# Shaping a minibinder for the UPF0235 protein JCM17844_12950

A protein surface that mixes hydrocarbon with charge poses an awkward chemical problem. Covering its nonpolar groups is favorable, but covering the charged groups beside them strips away water, a cost that a binder has to repay. The site considered here, on the UPF0235 protein JCM17844_12950 from Alphaproteobacteria, presented such a mixture.

The target sequence, which may be one domain of the protein: MTASSPCFTAIEIFDRRPDGVRFSVKLTPKAASNMLDRVELDSDGAARLRVCVTVAPEKGKANKALIALLAKEFGLPKSTIHIQSGDTARLKTLHIDGDPDHLIDQLSRAMTRMSLGI

The starting design, a helical minibinder of 86 residues: SLLEEAKAIKKQMERSPIFKHYLKNPKRFRKVMFRAQDQFVHRLKRNGLKGKAKRVRRAYRKLRKKNLPPKDFASRFMEEVFRIAA

Co-folded model of the target and the binder:
């Protein structure tokens, strides 16, 4: 089945780092549902993940909801997920602490399961 | 199997609107292809296939030096990957 299938979309999004994995999201607060929406290109042609959360953007609520959603959908502890930049912006860079090769496999399987790949 | 995985990624790559955009942007193409081969090499190493991992890395480096247009690079690199995966 797809348990070990590679996902090209994951290759397009996730940057391997020595201490983990880094990727970009664009957050849409006050959405109808909490969901990982789609992959899109920014103006420079770099891929990023569009994420929807239902909460308002104020007082870090959107950031907390984002981290919780990513943790749930990717099967990761919340404590490993950090906002590297864009704390107050909708465009954010996330860092996930961990073994980068194990993380890449885990994230690829999740992307395939969620049909966010092609 | 390793070969089936490689064929699956090639098919996904060919269908990706994002990848088609990279074919027109050589700098982005090079970054994505480096990322792809690096992730695959590390995946092979984790699965105990160090010999195949070295062959993939070597094939990538050899083709990288040729400064091929993106479409030609992708085609030739995938041919090498299939040969190694068989």
């Amino acid at each position: 089945m797809t348990a070990s299938s590679p996902c090209f979309t994951a290759i397009e999004i996730f940057d391997r780092r020595p201490d983990g994995v880094r990727f970009s999201v664009k957050l849409t607060p006050k959405a109808a549902s909490n969901m990982l929406d789609r992959v899109e290109l920014d103006s420079d042609g770099a891929a990023r993940l569009r994420v929807c959360v239902t909460v308002a953007p104020e007082k870090g609520k959107a950031n907390k909801a984002l981290i919780a959603l990513l943790a749930k959908e990717f099967g990761l502890p919340k404590s490993t997920i950090h906002i590297q930049s864009g704390d107050t912006a909708r465009l954010k860079t996330l860092h996930i602490d961990g073994d980068p090769d194990h993380l890449i496999d885990q994230l690829s399987r999740a992307m395939t399961r969620m049909s966010l790949g092609i | 199997s390793l070969l089936e995985e490689a064929k699956a990624i090639k098919k996904q790559m060919e269908r990706s609107p994002i990848f088609k955009h990279y074919l027109k942007n050589p700098k982005r193409f090079r970054k994505v292809m480096f990322r792809a081969q690096d992730q695959f090499v590390h995946r092979l190493k984790r699965n105990g296939l160090k010999g195949k991992a070295k062959r993939v890395r070597r094939a990538y480096r050899k083709l990288r030096k040729k400064n091929l247009p993106p479409k030609d690079f992708a085609s030739r690199f995938m041919e090498e990957v299939f040969r190694i995966a068989a």

Every structure and every effect on binding was computed rather than measured. At each step, a script made one or more replacements in the running best, and the variant was compared with that design. All replacements were in the binder.

## Step 1: A36G and R46E

Adding A36G and R46E to the binder was predicted to make binding weaker. Neither the start nor this variant could be placed reliably on the target, so contacts offered no explanation. Both replacements lay in helix 3, where glycine may have loosened the helix and glutamate reversed a charge. The start remained the running best.

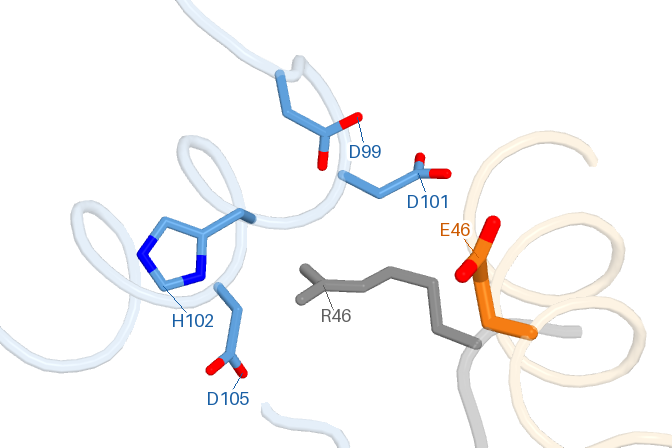
R46E is shown near target Asp99, Asp101, His102 and Asp105, with the old side chain gray, the new one orange and target residues blue. Here and below, any dashes link polar atoms that lie close in one sampled model; the discussion ignores those that don't recur across predictions.

## Step 2: Q12K and R43K

As I read the prediction, Q12K with R43K was a loss for binding. The first added a positive charge to helix 1, and the second exchanged one cation for another in helix 3. There was still no trustworthy binding arrangement to interpret, and both were discarded.

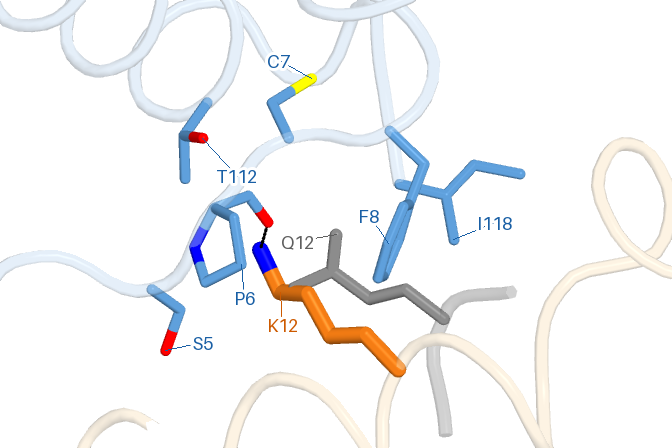
Q12K is shown with target Pro6, Cys7 and Phe8 among its neighbors.

## Step 3: Q39Y and K54R

Q39Y and K54R made predicted binding stronger. The binder now took up a defined position, with its Tyr39 in helix 3 resting against target Ile11 and Ile104. Binder Arg54, in helix 4, found no lasting partner on the target.

An aromatic ring offers isoleucines a broader nonpolar face than glutamine does, so Tyr39 was the likelier contributor, although it was not tested alone. Both replacements were carried forward.

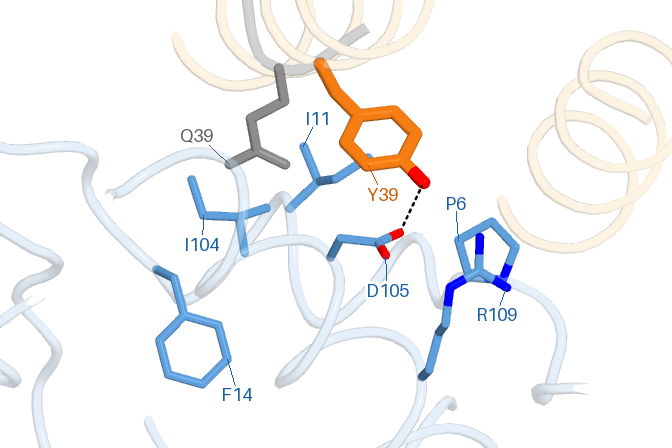
Q39Y is shown among target Pro6, Ile11, Phe14, Ile104, Asp105 and Arg109.

## Step 4: A8V and S16Q

With A8V and S16Q added, binding was expected to weaken. Binder Ala8 in helix 1 had grazed target Ser5, and binder Ser16 in the following loop had grazed target Glu12 and Ile118. The variant lost its defined placement. Larger side chains may have fitted poorly at these margins, and neither was kept.

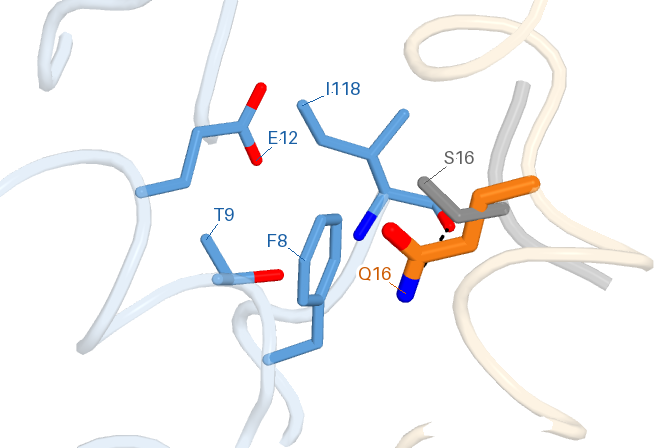
S16Q is shown beside target Phe8, Thr9, Glu12 and Ile118.

## Step 5: V32I and A36L

I took V32I with A36L to be a gain for modelled binding. In helix 3, binder Val32 had lain against target Phe8 and Glu12, and isoleucine reached target Ile11 as well. Binder Leu36, like the alanine before it, only brushed that same residue. Elsewhere, binder Ser16 met target Phe8, and binder Arg46 met target Asp101.

The added hydrocarbon plausibly filled space over a nonpolar patch. Both replacements joined the running best, with the credit undivided.

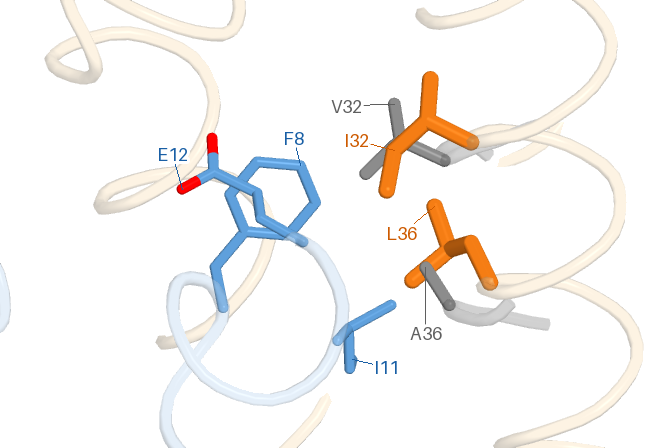
V32I and A36L are shown with target Phe8, Ile11 and Glu12.

## Step 6: S16T, Y22L and Y39N

S16T, Y22L and Y39N made computed binding much weaker. Binder Thr16 stayed against target Phe8 but lacked serine's hydrogen bond to target Glu12. In helix 2, binder Leu22 leaned on target Phe8, whereas tyrosine had skimmed target Glu12, Leu41 and Gly45 through Ala47. Binder Asn39 gave up target Ile11 and Ile104 for a hydrogen bond to target Arg16.

Packing against target Pro6 and Ala47 was also lost, despite some new contacts elsewhere. Uncovering nonpolar surface was a plausible cost, and the set was dropped.

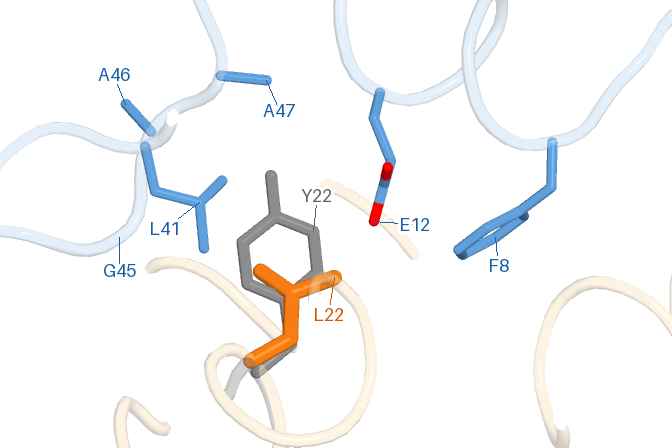
Y22L is shown with target Phe8, Glu12, Leu41, Gly45, Ala46 and Ala47.

## Step 7: I9L, R35T and D38Y

Adding I9L, R35T and D38Y was predicted to make binding much tighter. In helix 1, binder Leu9 retained target Pro6 and Phe8 and added Cys7. In helix 3, binder Arg35 had formed a salt bridge with target Asp15 and hydrogen bonds to the backbone of target Ile11 and Glu12. Threonine instead nestled against target Ile11 and Arg16. Binder Asp38 had scarcely reached target Arg16, whereas tyrosine lay against both it and target Asp101.

Among other shifts, binder Lys31 took up contact with target Asp15, and the backbone of binder Phe19 hydrogen-bonded to target Glu12. Exposed salt bridges compete with water, which may explain why trading one for closer packing was affordable. All three replacements were carried forward.

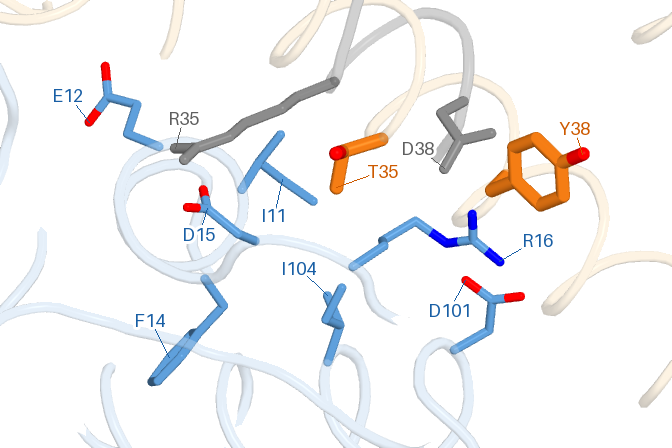
R35T and D38Y are shown with target Ile11, Glu12, Asp15, Arg16 and Asp101.

## Step 8: I18K and R43Y

To my eye, I18K with R43Y was a large loss for predicted binding. Binder Ile18 in helix 2 had fitted against target Glu12, Leu41 and Ala47, while binder Arg43 had sat near the like charge of target Arg109. The variant could not be positioned with confidence. A charge beside leucine and alanine may have cost more than any relief from repulsion, and the pair was rejected.

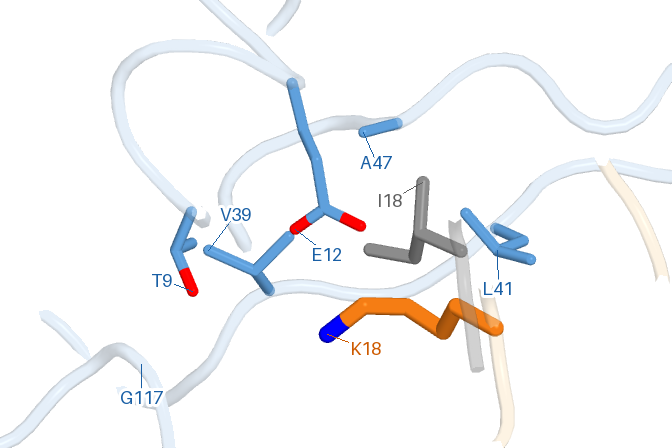
I18K is shown near target Glu12, Val39, Leu41 and Ala47.

## Step 9: I32V and R43F

I32V and R43F made modelled binding far weaker. Back as valine, binder residue 32 held target Phe8 but lost Glu12, and binder Phe43 made no persistent contact. Binder Leu9, Tyr22 and Thr35 also let go of target Cys7, Ala46 and Arg16, respectively. The result fitted a preference for isoleucine at position 32, though removing Arg43 could also have mattered. Neither replacement was kept.

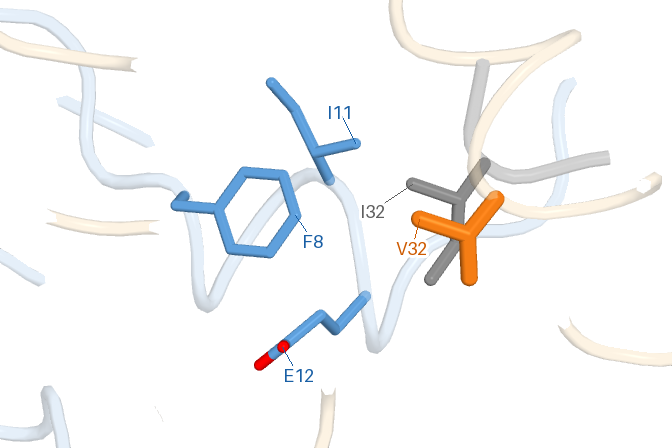
I32V is shown beside target Phe8, Ile11 and Glu12.

## Step 10: A8E

Adding A8E was expected to leave binding about the same. Neither alanine nor glutamate at this helix 1 position engaged the target steadily, which probably explained the tolerance. A salt bridge appeared between binder Arg43 and target Asp105 without evident benefit, and the running best retained Ala8.

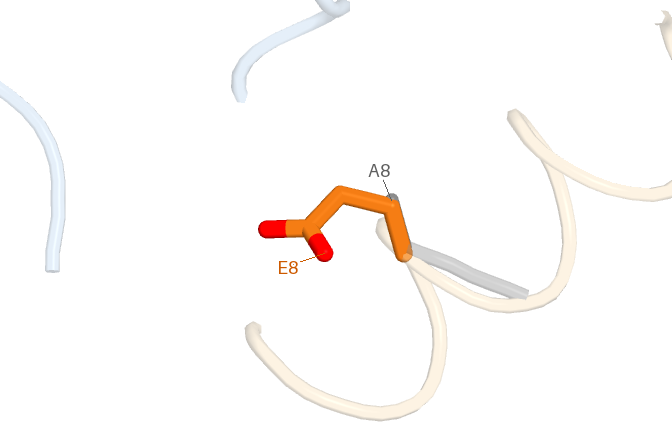
A8E is shown with no target residue close enough to be drawn.

## Step 11: H42Y

The way I saw it, H42Y was a predicted gain for binding. Binder His42 in helix 3 had rested on target Asp101 and His102. Tyrosine preserved those contacts, extended to target Asp105 and hydrogen-bonded to target His102.

Because this replacement came alone, the improvement could be assigned to it. The likely reason was a longer aromatic side chain with a polar tip, suited to a polar stretch of target helix. Tyr42 was carried forward, although binder Arg28 lost touch with target Gly45.

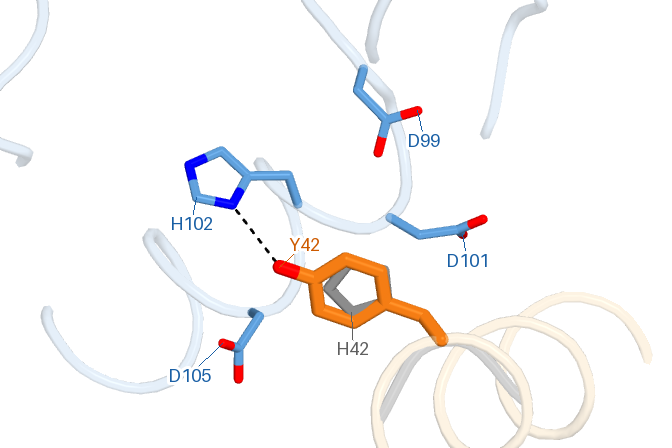
H42Y is shown with target Asp99, Asp101, His102 and Asp105.

## Step 12: Y22W and K62R

Y22W and K62R made computed binding weaker. By now, binder Tyr22 lay against target Leu41 and hydrogen-bonded to the backbone of target Ala47. Tryptophan met target Phe8 instead, while binder Phe19 lost its contacts with target Phe8 and Glu12. Position 62 in helix 4 had no stable target contact either way, so the bulky indole was the likelier cause. Both were set aside.

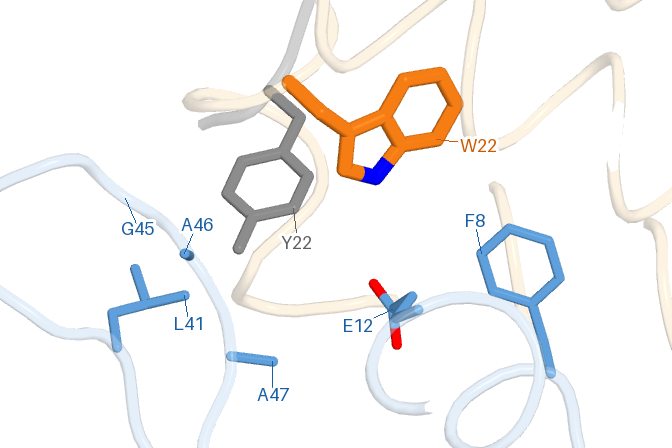
Y22W is shown near target Phe8, Glu12, Leu41 and Ala47.

## Step 13: R28H, T35V and Y42F

Introducing R28H, T35V and Y42F into helix 3 was predicted to weaken binding greatly. Binder Arg28 had touched target Ala46, binder Thr35 had met target Ile11 and Arg16, and binder Tyr42 had hydrogen-bonded to target His102. No dependable complex emerged for the variant.

Valine and phenylalanine roughly preserved shape while removing hydroxyl groups, suggesting that polarity mattered, but R28H clouded that inference. The running best was unchanged.

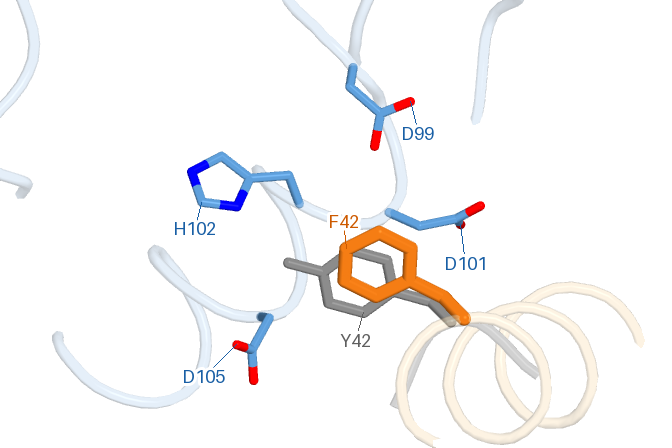
Y42F is shown on the earlier design's pose, near target Asp99, Asp101, His102 and Asp105.

## Step 14: Y38F

I read Y38F as essentially a non-event for predicted binding. Binder Phe38 stayed against target Arg16 but lost target Asp101, while binder Tyr22 gained a hydrogen bond to the backbone of target Gly45. Aromatic faces associate favorably with arginine, so the ring seemed to matter more here than the hydroxyl. Tyr38 stayed in the running best.

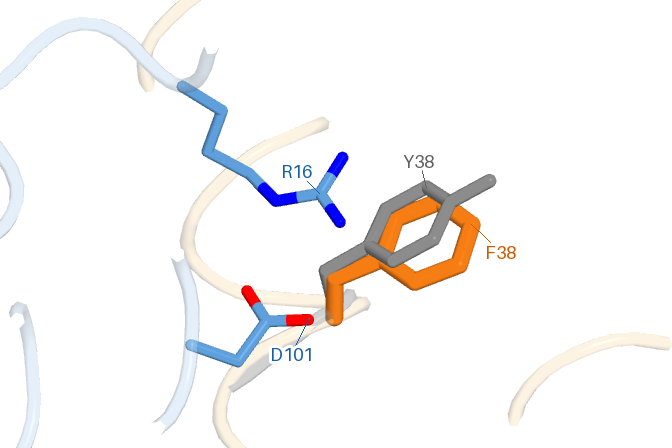
Y38F is shown with target Arg16 and Asp101.

## Step 15: M13K, Y38M and Y39M

M13K, Y38M and Y39M made modelled binding much weaker. In helix 1, binder Lys13 lost methionine's contact with target Phe8, and in helix 3, binder Met38 only grazed target Arg16 and Asp101. Binder Tyr39 had by then covered target Pro6, Ile11 and Asp105, with hydrogen bonds to target Asp105 and Arg109. Methionine retained only Ile11.

Binder Ser16 and Phe19 also lost their hydrogen bonds to target Glu12. Flexible chains may have been poor substitutes for rings, although Lys13 could have shared the blame. None was retained.

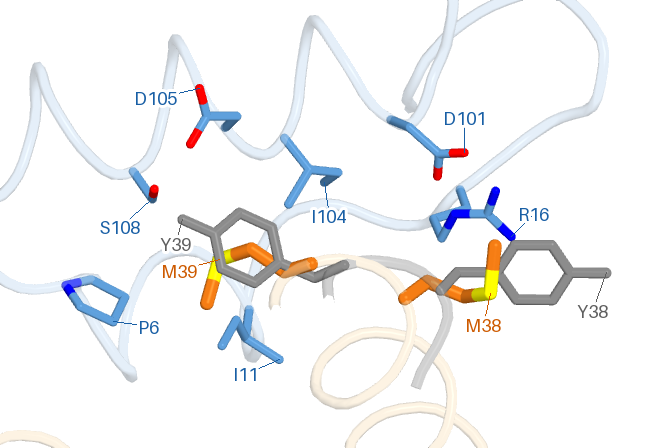
Y39M and Y38M are shown among target Pro6, Ile11, Arg16, Asp101 and Asp105.

## Step 16: H21L, Y42R and R46G

Adding H21L, Y42R and R46G was expected to make binding far weaker. Binder His21 in helix 2 had lain against target Leu41 and Gly45, binder Tyr42 had spanned target Asp101, His102 and Asp105, and binder Arg46 had brushed target His102.

The variant had no reliable placement, leaving the cause unresolved. Arginine might seem a natural partner for the target's aspartates, but it displaced a useful ring, and glycine may have destabilized helix 3. The set was discarded.

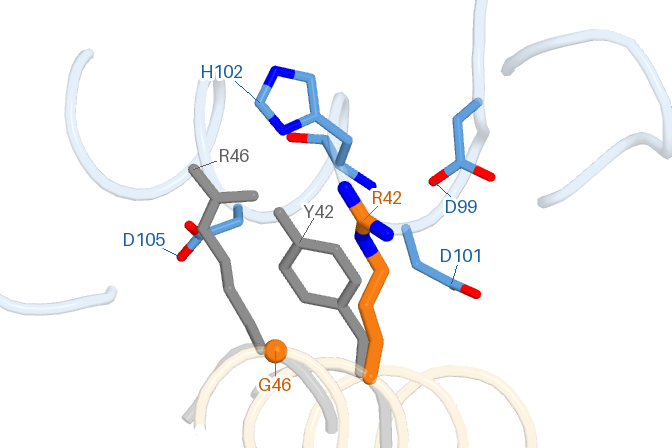
Y42R and R46G are shown on the earlier design's pose, with target Asp99, Asp101, His102 and Asp105.

## Step 17: Q12Y, T35N and Y42N

In my reading, Q12Y, T35N and Y42N were a large loss for computed binding. Binder Tyr12 still touched target Phe8, but exchanged glutamine's hydrogen bonds to the backbone of target Pro6 and Phe8 for packing and hydrogen bonding with target Glu12. Binder Asn35 held target Ile11 but lost Arg16, and binder Asn42 hardly reached target Asp101.

Binder Leu9 also left target Pro6 and Cys7, and binder Glu5 lost its salt bridge to target Arg109. The damage appeared to be spread across helices 1 and 3, and nothing was carried forward.

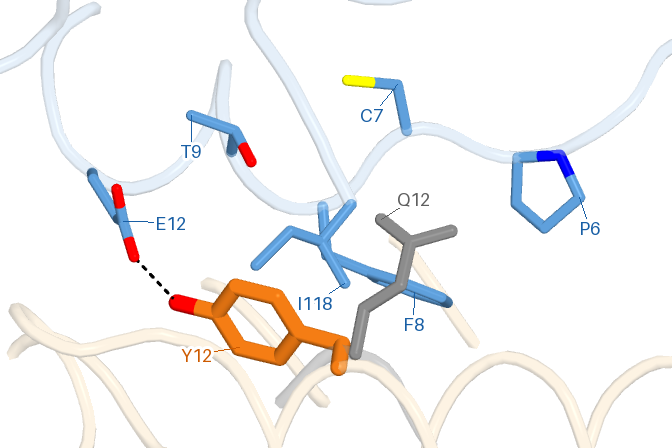
Q12Y is shown near target Pro6, Cys7, Phe8 and Glu12.

## Step 18: P17A, I18E and L36F

P17A, I18E and L36F made predicted binding far weaker. In helix 2, binder Pro17 had skimmed target Leu41, and binder Ile18 had covered target Glu12, Leu41 and Ala47. Binder Leu36 had come to rest on target Phe8 and Ile11.

The variant found no convincing position. Glutamate may have been repelled by target Glu12 and, like lysine earlier, have suited the nonpolar neighbors poorly. Crowding by phenylalanine was also possible. All three were rejected.

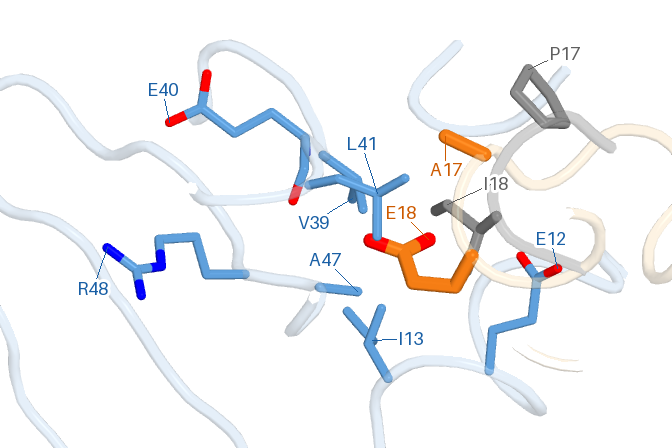
I18E and P17A are shown on the earlier design's pose, near target Glu12, Val39, Leu41 and Ala47.

## The final design

The overall best was the design from step 11, carrying I9L, V32I, R35T, A36L, D38Y, Q39Y, H42Y and K54R. It was predicted to bind far better than the start, through a confidently modelled interface.

Its sequence: SLLEEAKALKKQMERSPIFKHYLKNPKRFRKIMFTLQYYFVYRLKRNGLKGKARRVRRAYRKLRKKNLPPKDFASRFMEEVFRIAA

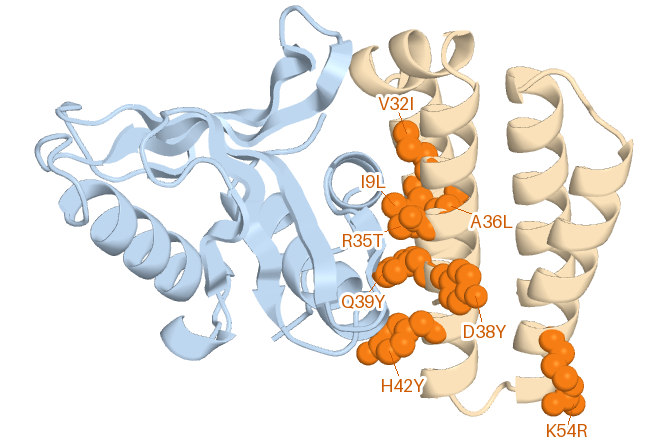
The whole final complex is shown with the target pale blue, the binder pale orange and side chains that differ from the start as orange spheres.

## What this target wants from a binder

The predictions favored nonpolar cover for target Phe8 and Ile11, supplied by binder Leu9, Met13, Phe19, Ile32 and Leu36, with a compact Thr35 alongside. Binder Ile18, His21 and Tyr22 extended that cover to target Leu41.

Where the target became polar, the predictions favored aromatic side chains on helix 3. Either tyrosine or phenylalanine served at binder position 38, against target Arg16. Tyrosine fared best at positions 39 and 42, combining packing with hydrogen bonds to target Asp105 and Arg109 from the former and target His102 from the latter. Binder Gln12 and Ser16 supplied further hydrogen bonds, and binder Glu5 and Lys31 supplied salt bridges.

The changes to avoid were less certain, because they came in combinations. The predictions disfavored variants with a charge at binder position 18, leucine or tryptophan at 22, or nonaromatic side chains at 38, 39 and 42. Even binder Arg43, despite its like-charged neighbor on the target, was never replaced in a variant with better predicted binding.